# Substitutions in a nanobody against a DUF86 protein

The target is a DUF86 domain-containing protein from Actinomycetes.

Target sequence: MNQAGDSNQVQRTLKDILDFADEVDQYVIALGESNFHEHRPTEYVAEALLHRIGEAISRLPEDFTAAHPEVSWQKMKSMRNVVAHEYGFIDYHIVWRALSTKLPEDVAAIERILRHGDLSTPASP

Starting nanobody: QLQLVESGGGLVQAGGSMRLSCAASRNVAGWLMGWHRQAPGKQRELVAKIHGTSTSYADSVKGRFTISRDNTKNTVYLQMNSLKVEDTAVYYCAALDTDTMEIYWGQGTQVTVSS

Backbone model:
Amino acid sequence: MNQAGDSNQVQRTLKDILDFADEVDQYVIALGESNFHEHRPTEYVAEALLHRIGEAISRLPEDFTAAHPEVSWQKMKSMRNVVAHEYGFIDYHIVWRALSTKLPEDVAAIERILRHGDLSTPASP
Amino acid sequence: QLQLVESGGGLVQAGGSMRLSCAASRNVAGWLMGWHRQAPGKQRELVAKIHGTSTSYADSVKGRFTISRDNTKNTVYLQMNSLKVEDTAVYYCAALDTDTMEIYWGQGTQVTVSS
């Protein structure tokens, strides 16, 4: 693939991830921790959005994600399973902390990539 | 990648005791660890969990079962006392890596309590 085509696809995919994460912030985080724990539809919204984030990450070239270890790509992909499997094992405080603090850390790293970053794979020597 | 291997299951008479072990293939200190069970025809249910010094138990096993961990051996235990026929199930070890949010499951070990 040429570099211009790869960069455009990577840019679109990163923007998709940021859009879905913004919706998590709006529809889940902004409503508060107690609402997340006590209101099942909020959990379903979080699961659906995290699923879409995971699908978007899967569209990124593997060498791109390997070149950007400052983003916890696997953590973001795994969050959907943690939200979906709340059957007493995983305390809602753990899930909430992942959504409200860990996810924003990865979002900020992605924003920096878009602002400053190399959207292609590392250059060959 | 993490492997969890359960051991210690088998046949035991009602009223008896049994200890299950779950060995992790790498360091799991700080992880949320738990035991689940699935009886024939039933859904998998949480039995006990441990995270740091905090433990929690299903009502059906409180006072009879004890979860513990030895971080130097990367192993979590379930001590089961005063066993009942109702405790018959496949017991599964579960682990959550709180840094990556990945959930891992063991293969299960059969516990059969005979009357």
């Amino acid at each position: 693939m040429n570099q211009a085509g790869d960069s455009n696809q990577v840019q679109r995919t990163l923007k998709d991830i940021l859009d879905f994460a913004d919706e998590v912030d709006q529809y889940v985080i902004a409503l508060g921790e107690s609402n997340f724990h006590e209101h099942r539809p909020t959990e379903y919204v979080a699961e659906a959005l995290l699923h879409r984030i995971g699908e978007a990450i899967s569209r990124l070239p593997e060498d791109f994600t390997a070149a950007h270890p400052e983003v916890s790509w696997q953590k973001m992909k795994s969050m959907r399973n943690v939200v979906a499997h709340e059957y007493g094992f995983i305390d809602y405080h753990i899930v909430w902390r992942a959504l409200s603090t860990k996810l924003p850390e990865d979002v900020a790293a992605i924003e920096r990539i878009l602002r400053h970053g190399d959207l292609s794979t590392p250059a060959s020597p | 990648q993490l492997q969890l291997v359960e051991s210690g299951g088998g046949l035991v008479q009602a009223g008896g005791s049994m200890r299950l072990s779950c060995a992790a293939s790498r360091n799991v200190a700080g992880w949320l660890m738990g035991w689940h069970r699935q009886a024939p025809g039933k859904q998998r249910e949480l039995v006990a969990k441990i995270h740091g010094t905090s433990t929690s138990y299903a009502d059906s096993v409180k006072g009879r079962f004890t979860i513990s961990r030895d971080n130097t051996k990367n192993t979590v235990y379930l001590q089961m006392n005063s066993l009942k026929v109702e405790d018959t199930a496949v017991y599964y070890c579960a682990a959550l890596d709180t840094d990556t949010m990945e959930i891992y499951w063991g293969q299960g070990t059969q516990v059969t309590v005979s009357s």

The target's site combines helical residues K75, S78, M79, V82, I94, V95, R97 and A98 with loop residues E86, G88, F89, I90 and D91. Numbering runs sequentially along each chain, without an antibody scheme.

All structures and outcomes here are model predictions, and experiments might show something different. Each candidate is compared with its parent, the best design so far.

## 1. M101S

M101, in the binder's CDR3, rests against target S78, V82 and A98. What happens with serine there?

Predicted affinity decreases sharply, and no reliable pose emerges. Small, polar serine probably cannot cover this largely nonpolar patch.

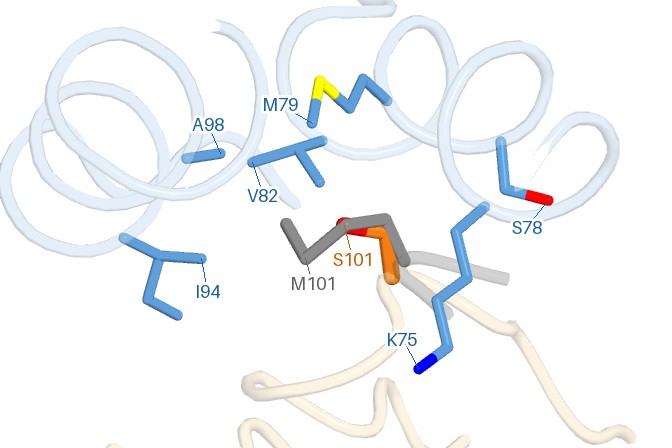
M101S is shown near target S78, V82 and A98, with the old side chain gray, the new one orange and target residues blue. Throughout, dashed lines are the polar contacts of just the one model drawn; some don't hold up in repeat predictions, and the text doesn't count them.

## 2. G34Y, K49R and L96N

Binder G34 grazes target F89, and binder L96 meets target I90. Binder K49 lies against target F89, hydrogen-bonds to the G88 and F89 backbone and forms a salt bridge with D91. How do tyrosine at 34, arginine at 49 and asparagine at 96 fare?

The candidate is a far poorer predicted binder and cannot be placed with confidence. Crowding, disrupted hydrogen bonds or lost nonpolar contact could each contribute.

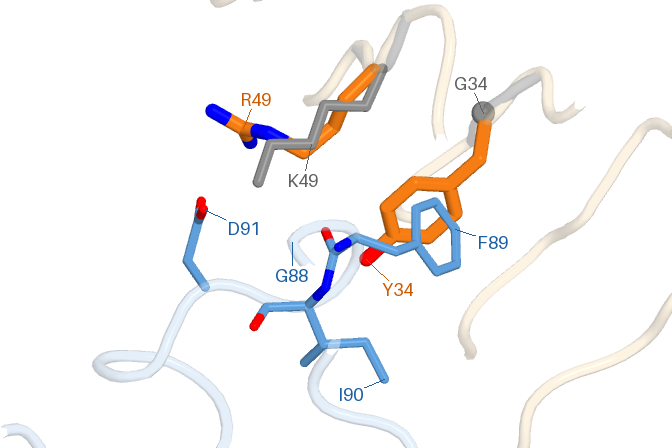
K49R and G34Y are overlaid on the parent's pose beside target G88, F89, I90 and D91.

## 3. A94D

A94, in the binder's CDR3, touches target F89. What does aspartate do here?

The modelled interaction gets much weaker, with no dependable pose. Burying a negative charge against an aromatic ring is probably costly.

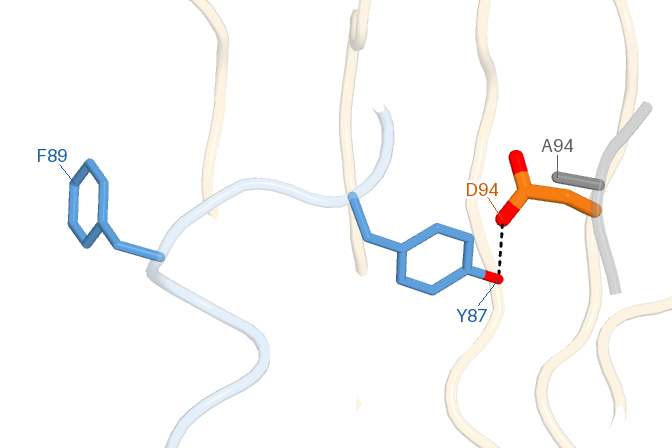
A94D is shown with target Y87 and F89.

## 4. M101F

Binder M101 contacts target S78, V82 and A98. How does phenylalanine compare?

It outperforms methionine in silico, and M101F is carried forward. The ring keeps target S78 and A98 and trades V82 for M79, I90 and I94, suggesting that it fills the hydrophobic space between the helices more fully.

Among other shifts, binder K49 gains a hydrogen bond to the target's I90 backbone, while binder E102 loses one to target Q74.

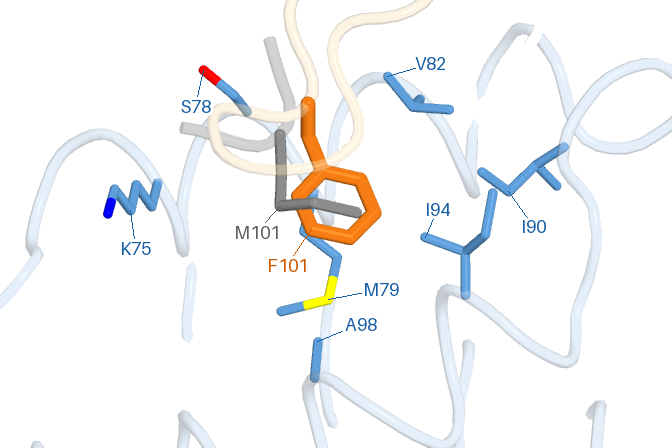
M101F is shown among target S78, M79, V82, I90, I94 and A98.

## 5. L32D, T100S and F101L

Binder L32, in CDR1, covers target F89, I90 and I94. Binder T100 skims target K75 and S78, next to F101 in its patch between the helices. What follows from aspartate, serine and leucine, respectively?

Predicted affinity decreases steeply, and the pose is uncertain. A charge at 32 seems ill suited to three hydrophobic partners, though losing the ring at 101 may also matter.

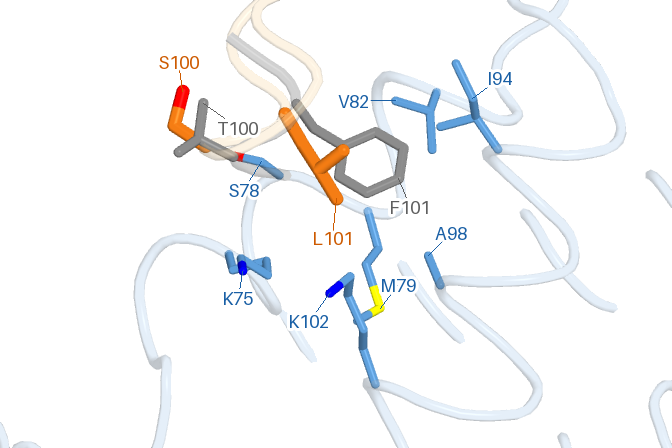
F101L and T100S appear near target K75, S78, M79 and I94.

## 6. H51Y, T98P and E102D

Binder H51 in CDR2 and T98 in CDR3 both touch target I94, while binder E102 only brushes target S78. How do tyrosine, proline and aspartate perform in their places?

This is a better predicted binder, and all three substitutions join M101F in the parent. Y51 reaches target D91 as well as I94. P98 keeps target I94 and makes a backbone hydrogen bond to R97, while binder F101 adds target V82 and V95. Proline may steady CDR3, but no single substitution can be credited.

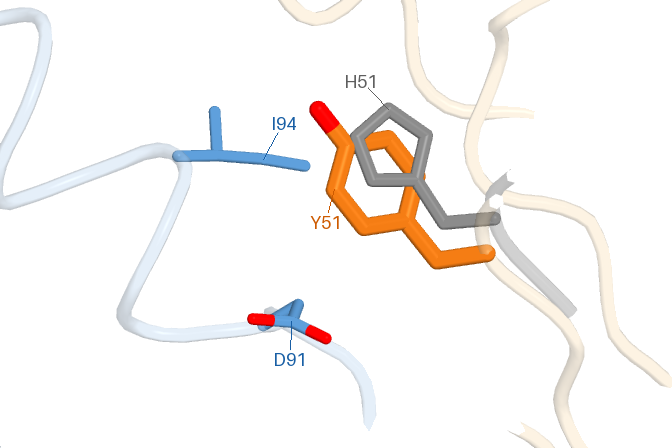
H51Y is shown beside target D91 and I94.

## 7. L32M, Y51L and F101M

Binder L32 meets target F89, I90 and I94, and binder Y51 meets target D91 and I94. Binder F101 now spans target K75, S78, M79, V82, I90, I94, V95 and A98. What if they become methionine, leucine and methionine?

The candidate underperforms badly in silico and yields no trustworthy pose. All three replacements are hydrophobic, which suggests that shape matters too.

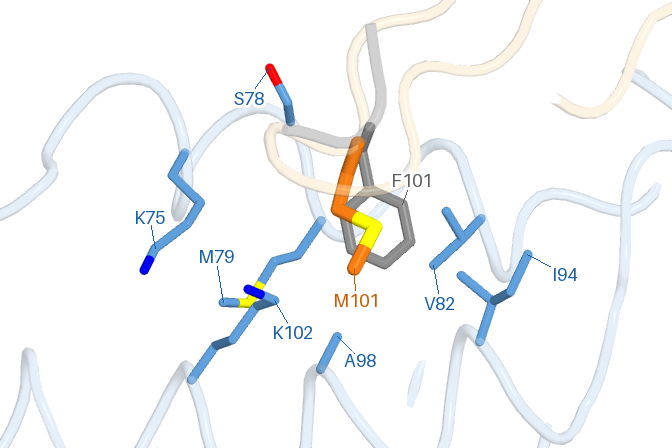
F101M is shown with target S78, M79, V82, I94 and A98.

## 8. I103M

I103, in the binder's CDR3, leans on target E86. Does methionine change anything?

Predicted affinity is about the same, so the parent stays. M103 keeps target E86 and adds F89, an extra contact that brings no evident benefit.

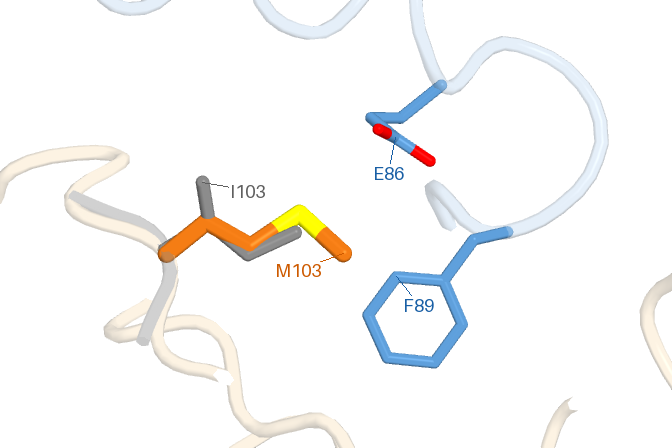
I103M appears next to target E86 and F89.

## 9. K49S

K49, in the binder's CDR2, lies against target F89 and hydrogen-bonds to the backbone of G88, F89 and I90. What is the effect of serine?

The modelled interaction gets far weaker. S49 still touches target F89, but the hydrogen bonds vanish, and binder L32, L96 and F101 all lose target I90. Lysine's long reach and amino group probably hold the target loop in position for these other residues.

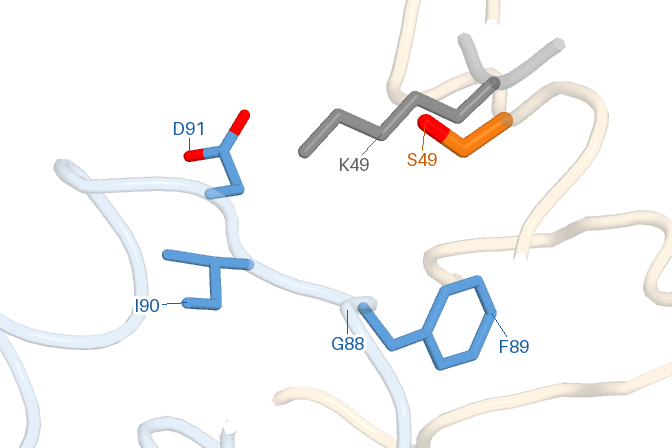
K49S is shown by target G88, F89, I90 and D91.

## 10. Y51F

Binder Y51 sits against target D91 and I94. What comes of removing its hydroxyl?

The candidate is roughly level with the parent in silico and is not kept. F51 makes the same contacts, so the hydroxyl appears dispensable.

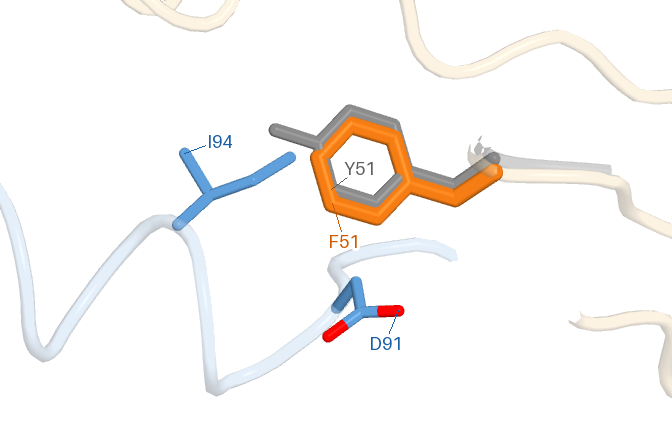
Y51F is shown with target D91 and I94.

## 11. F101V

Binder F101 reaches across the target's helices, from K75 to A98. How does valine do there?

It gives a much poorer predicted binder. V101 touches only target M79 and V82, and binder L96 loses target V82. Valine is probably too short to bridge the patch.

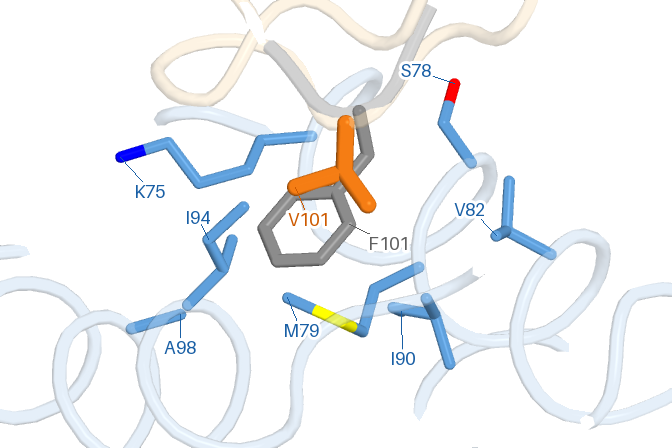
F101V appears among target M79, V82, I90, I94 and A98.

## 12. Y51F, D99S and F101M

Binder D99 makes a backbone hydrogen bond to target K75 and a salt bridge with R97. Binder Y51 meets target D91 and I94, and binder F101 fills the helical patch. What results from serine at 99, phenylalanine at 51 and methionine at 101?

Predicted affinity decreases greatly. S99 loses both polar interactions, and M101 retains only target K75, S78 and I94. F51 keeps its contacts and is neutral alone, so the cause probably lies at 99, 101 or both.

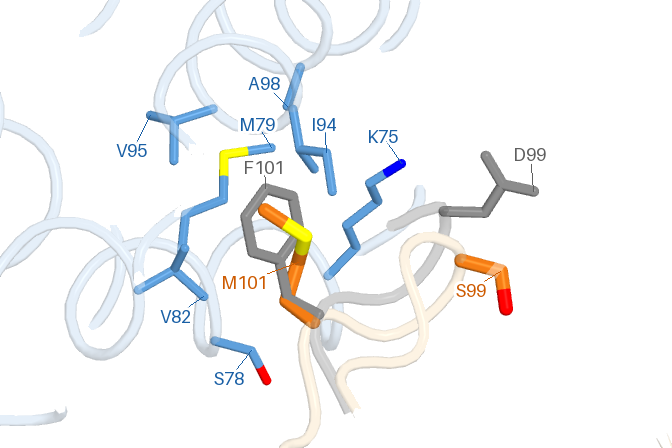
F101M and D99S are shown near target K75, S78, M79 and I94.

## 13. L96R

L96, in the binder's CDR3, nestles against target V82 and I90. How does arginine fare?

It underperforms by a wide margin in silico. R96 forms a salt bridge with target E86 and a hydrogen bond to the F89 backbone, but gives up leucine's contacts. Binder K49 loses its own bond to that F89 backbone, and binder F101 loses target I90 and V95. The new polar interactions apparently cannot repay this disruption.

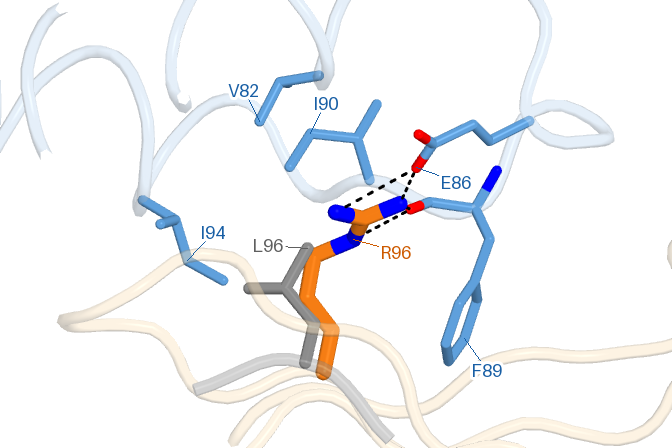
L96R is shown with target V82, E86, F89 and I90.

## 14. G34I

G34, in the binder's CDR1, hardly reaches target F89. What happens when isoleucine supplies a side chain?

The modelled interaction gets much weaker. I34 does contact target F89, and other gains include a salt bridge from binder K49 to target D91. However, binder L32 loses target I90, binder L46 loses target F89, and K49 loses its bond to the target's G88 backbone. The added bulk may displace the loop.

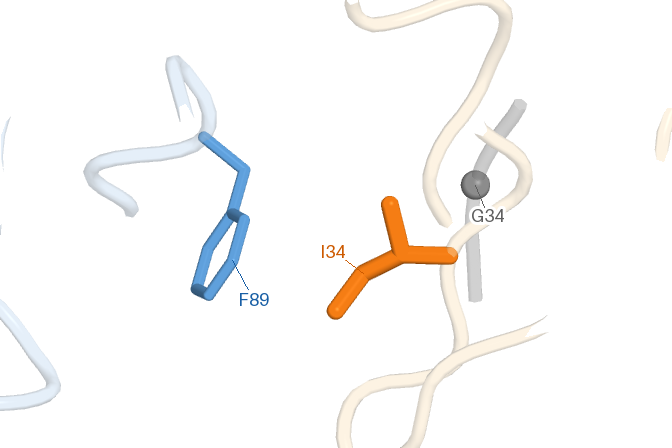
G34I appears beside target F89.

## 15. A95S

A95, in the binder's CDR3, makes only glancing contact with target F89. Does serine make a difference?

Predicted affinity is essentially unchanged, and the parent stays. S95 is just as peripheral, which probably explains the tolerance.

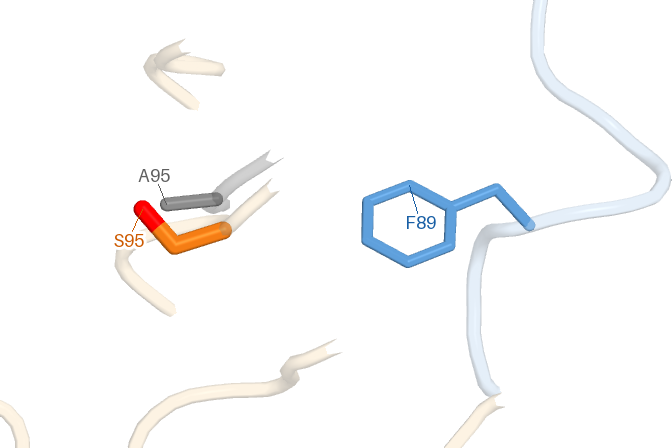
A95S is shown near target F89.

## 16. Y51S, D102N and I103M

Binder Y51 contacts target D91 and I94, binder D102 grazes target S78, and binder I103 meets target E86. What do serine, asparagine and methionine do in their places?

The candidate about matches the parent in silico and is not adopted. S51 loses target I94 but hydrogen-bonds to D91, possibly in compensation. N102 remains marginal, and M103 again adds target F89.

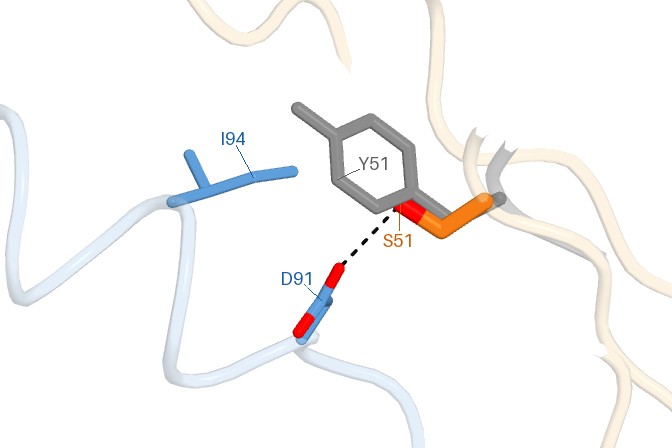
Y51S is shown with target D91 and I94.

## 17. L32I, F101M and D102E

Binder L32 covers target F89, I90 and I94, binder F101 spans the helical patch, and binder D102 skims target S78. How do isoleucine, methionine and glutamate compare?

Together they make a far poorer predicted binder. I32 and E102 keep the same partners, while M101 loses target V82, V95 and A98. Loss of the ring is the likeliest cause, although it is not isolated here.

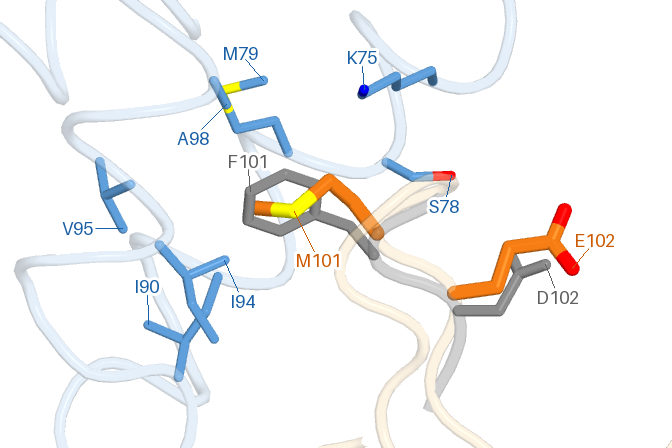
F101M and D102E appear near target K75, S78, M79, I90 and I94.

## The final design and what the target wants

The best design is candidate 6, which carries H51Y, T98P, M101F and E102D. It is a far better predicted binder than the starting nanobody, and its interface is modelled with confidence.

Final sequence: QLQLVESGGGLVQAGGSMRLSCAASRNVAGWLMGWHRQAPGKQRELVAKIYGTSTSYADSVKGRFTISRDNTKNTVYLQMNSLKVEDTAVYYCAALDPDTFDIYWGQGTQVTVSS

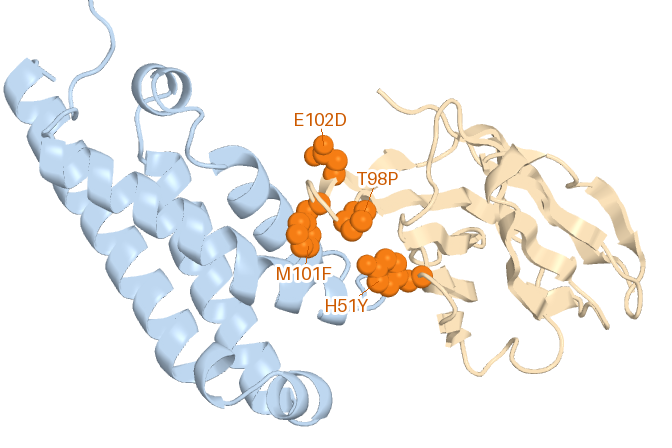
The whole final complex is shown with the target pale blue, the binder pale orange and the side chains that differ from the start as orange spheres.

The predictions favor two anchors on the binder: phenylalanine at 101, bridging the target's helices, and lysine at 49, bonding to the backbone of target G88, F89 and I90. Around them, nonpolar binder residues L32, L46, A94 and L96, along with H36, enclose the target's F89 and I90 region. Binder P98 and D99 engage target R97, though their separate contributions are untested. Binder positions 51, 95, 102 and 103 tolerate some variation.

The predictions disfavor serine, valine or methionine at 101, serine at 49, bulk at 34, and charge at 94, 96 and probably 32. New salt bridges and hydrogen bonds do not appear to pay when they disturb the fit around the target's loop.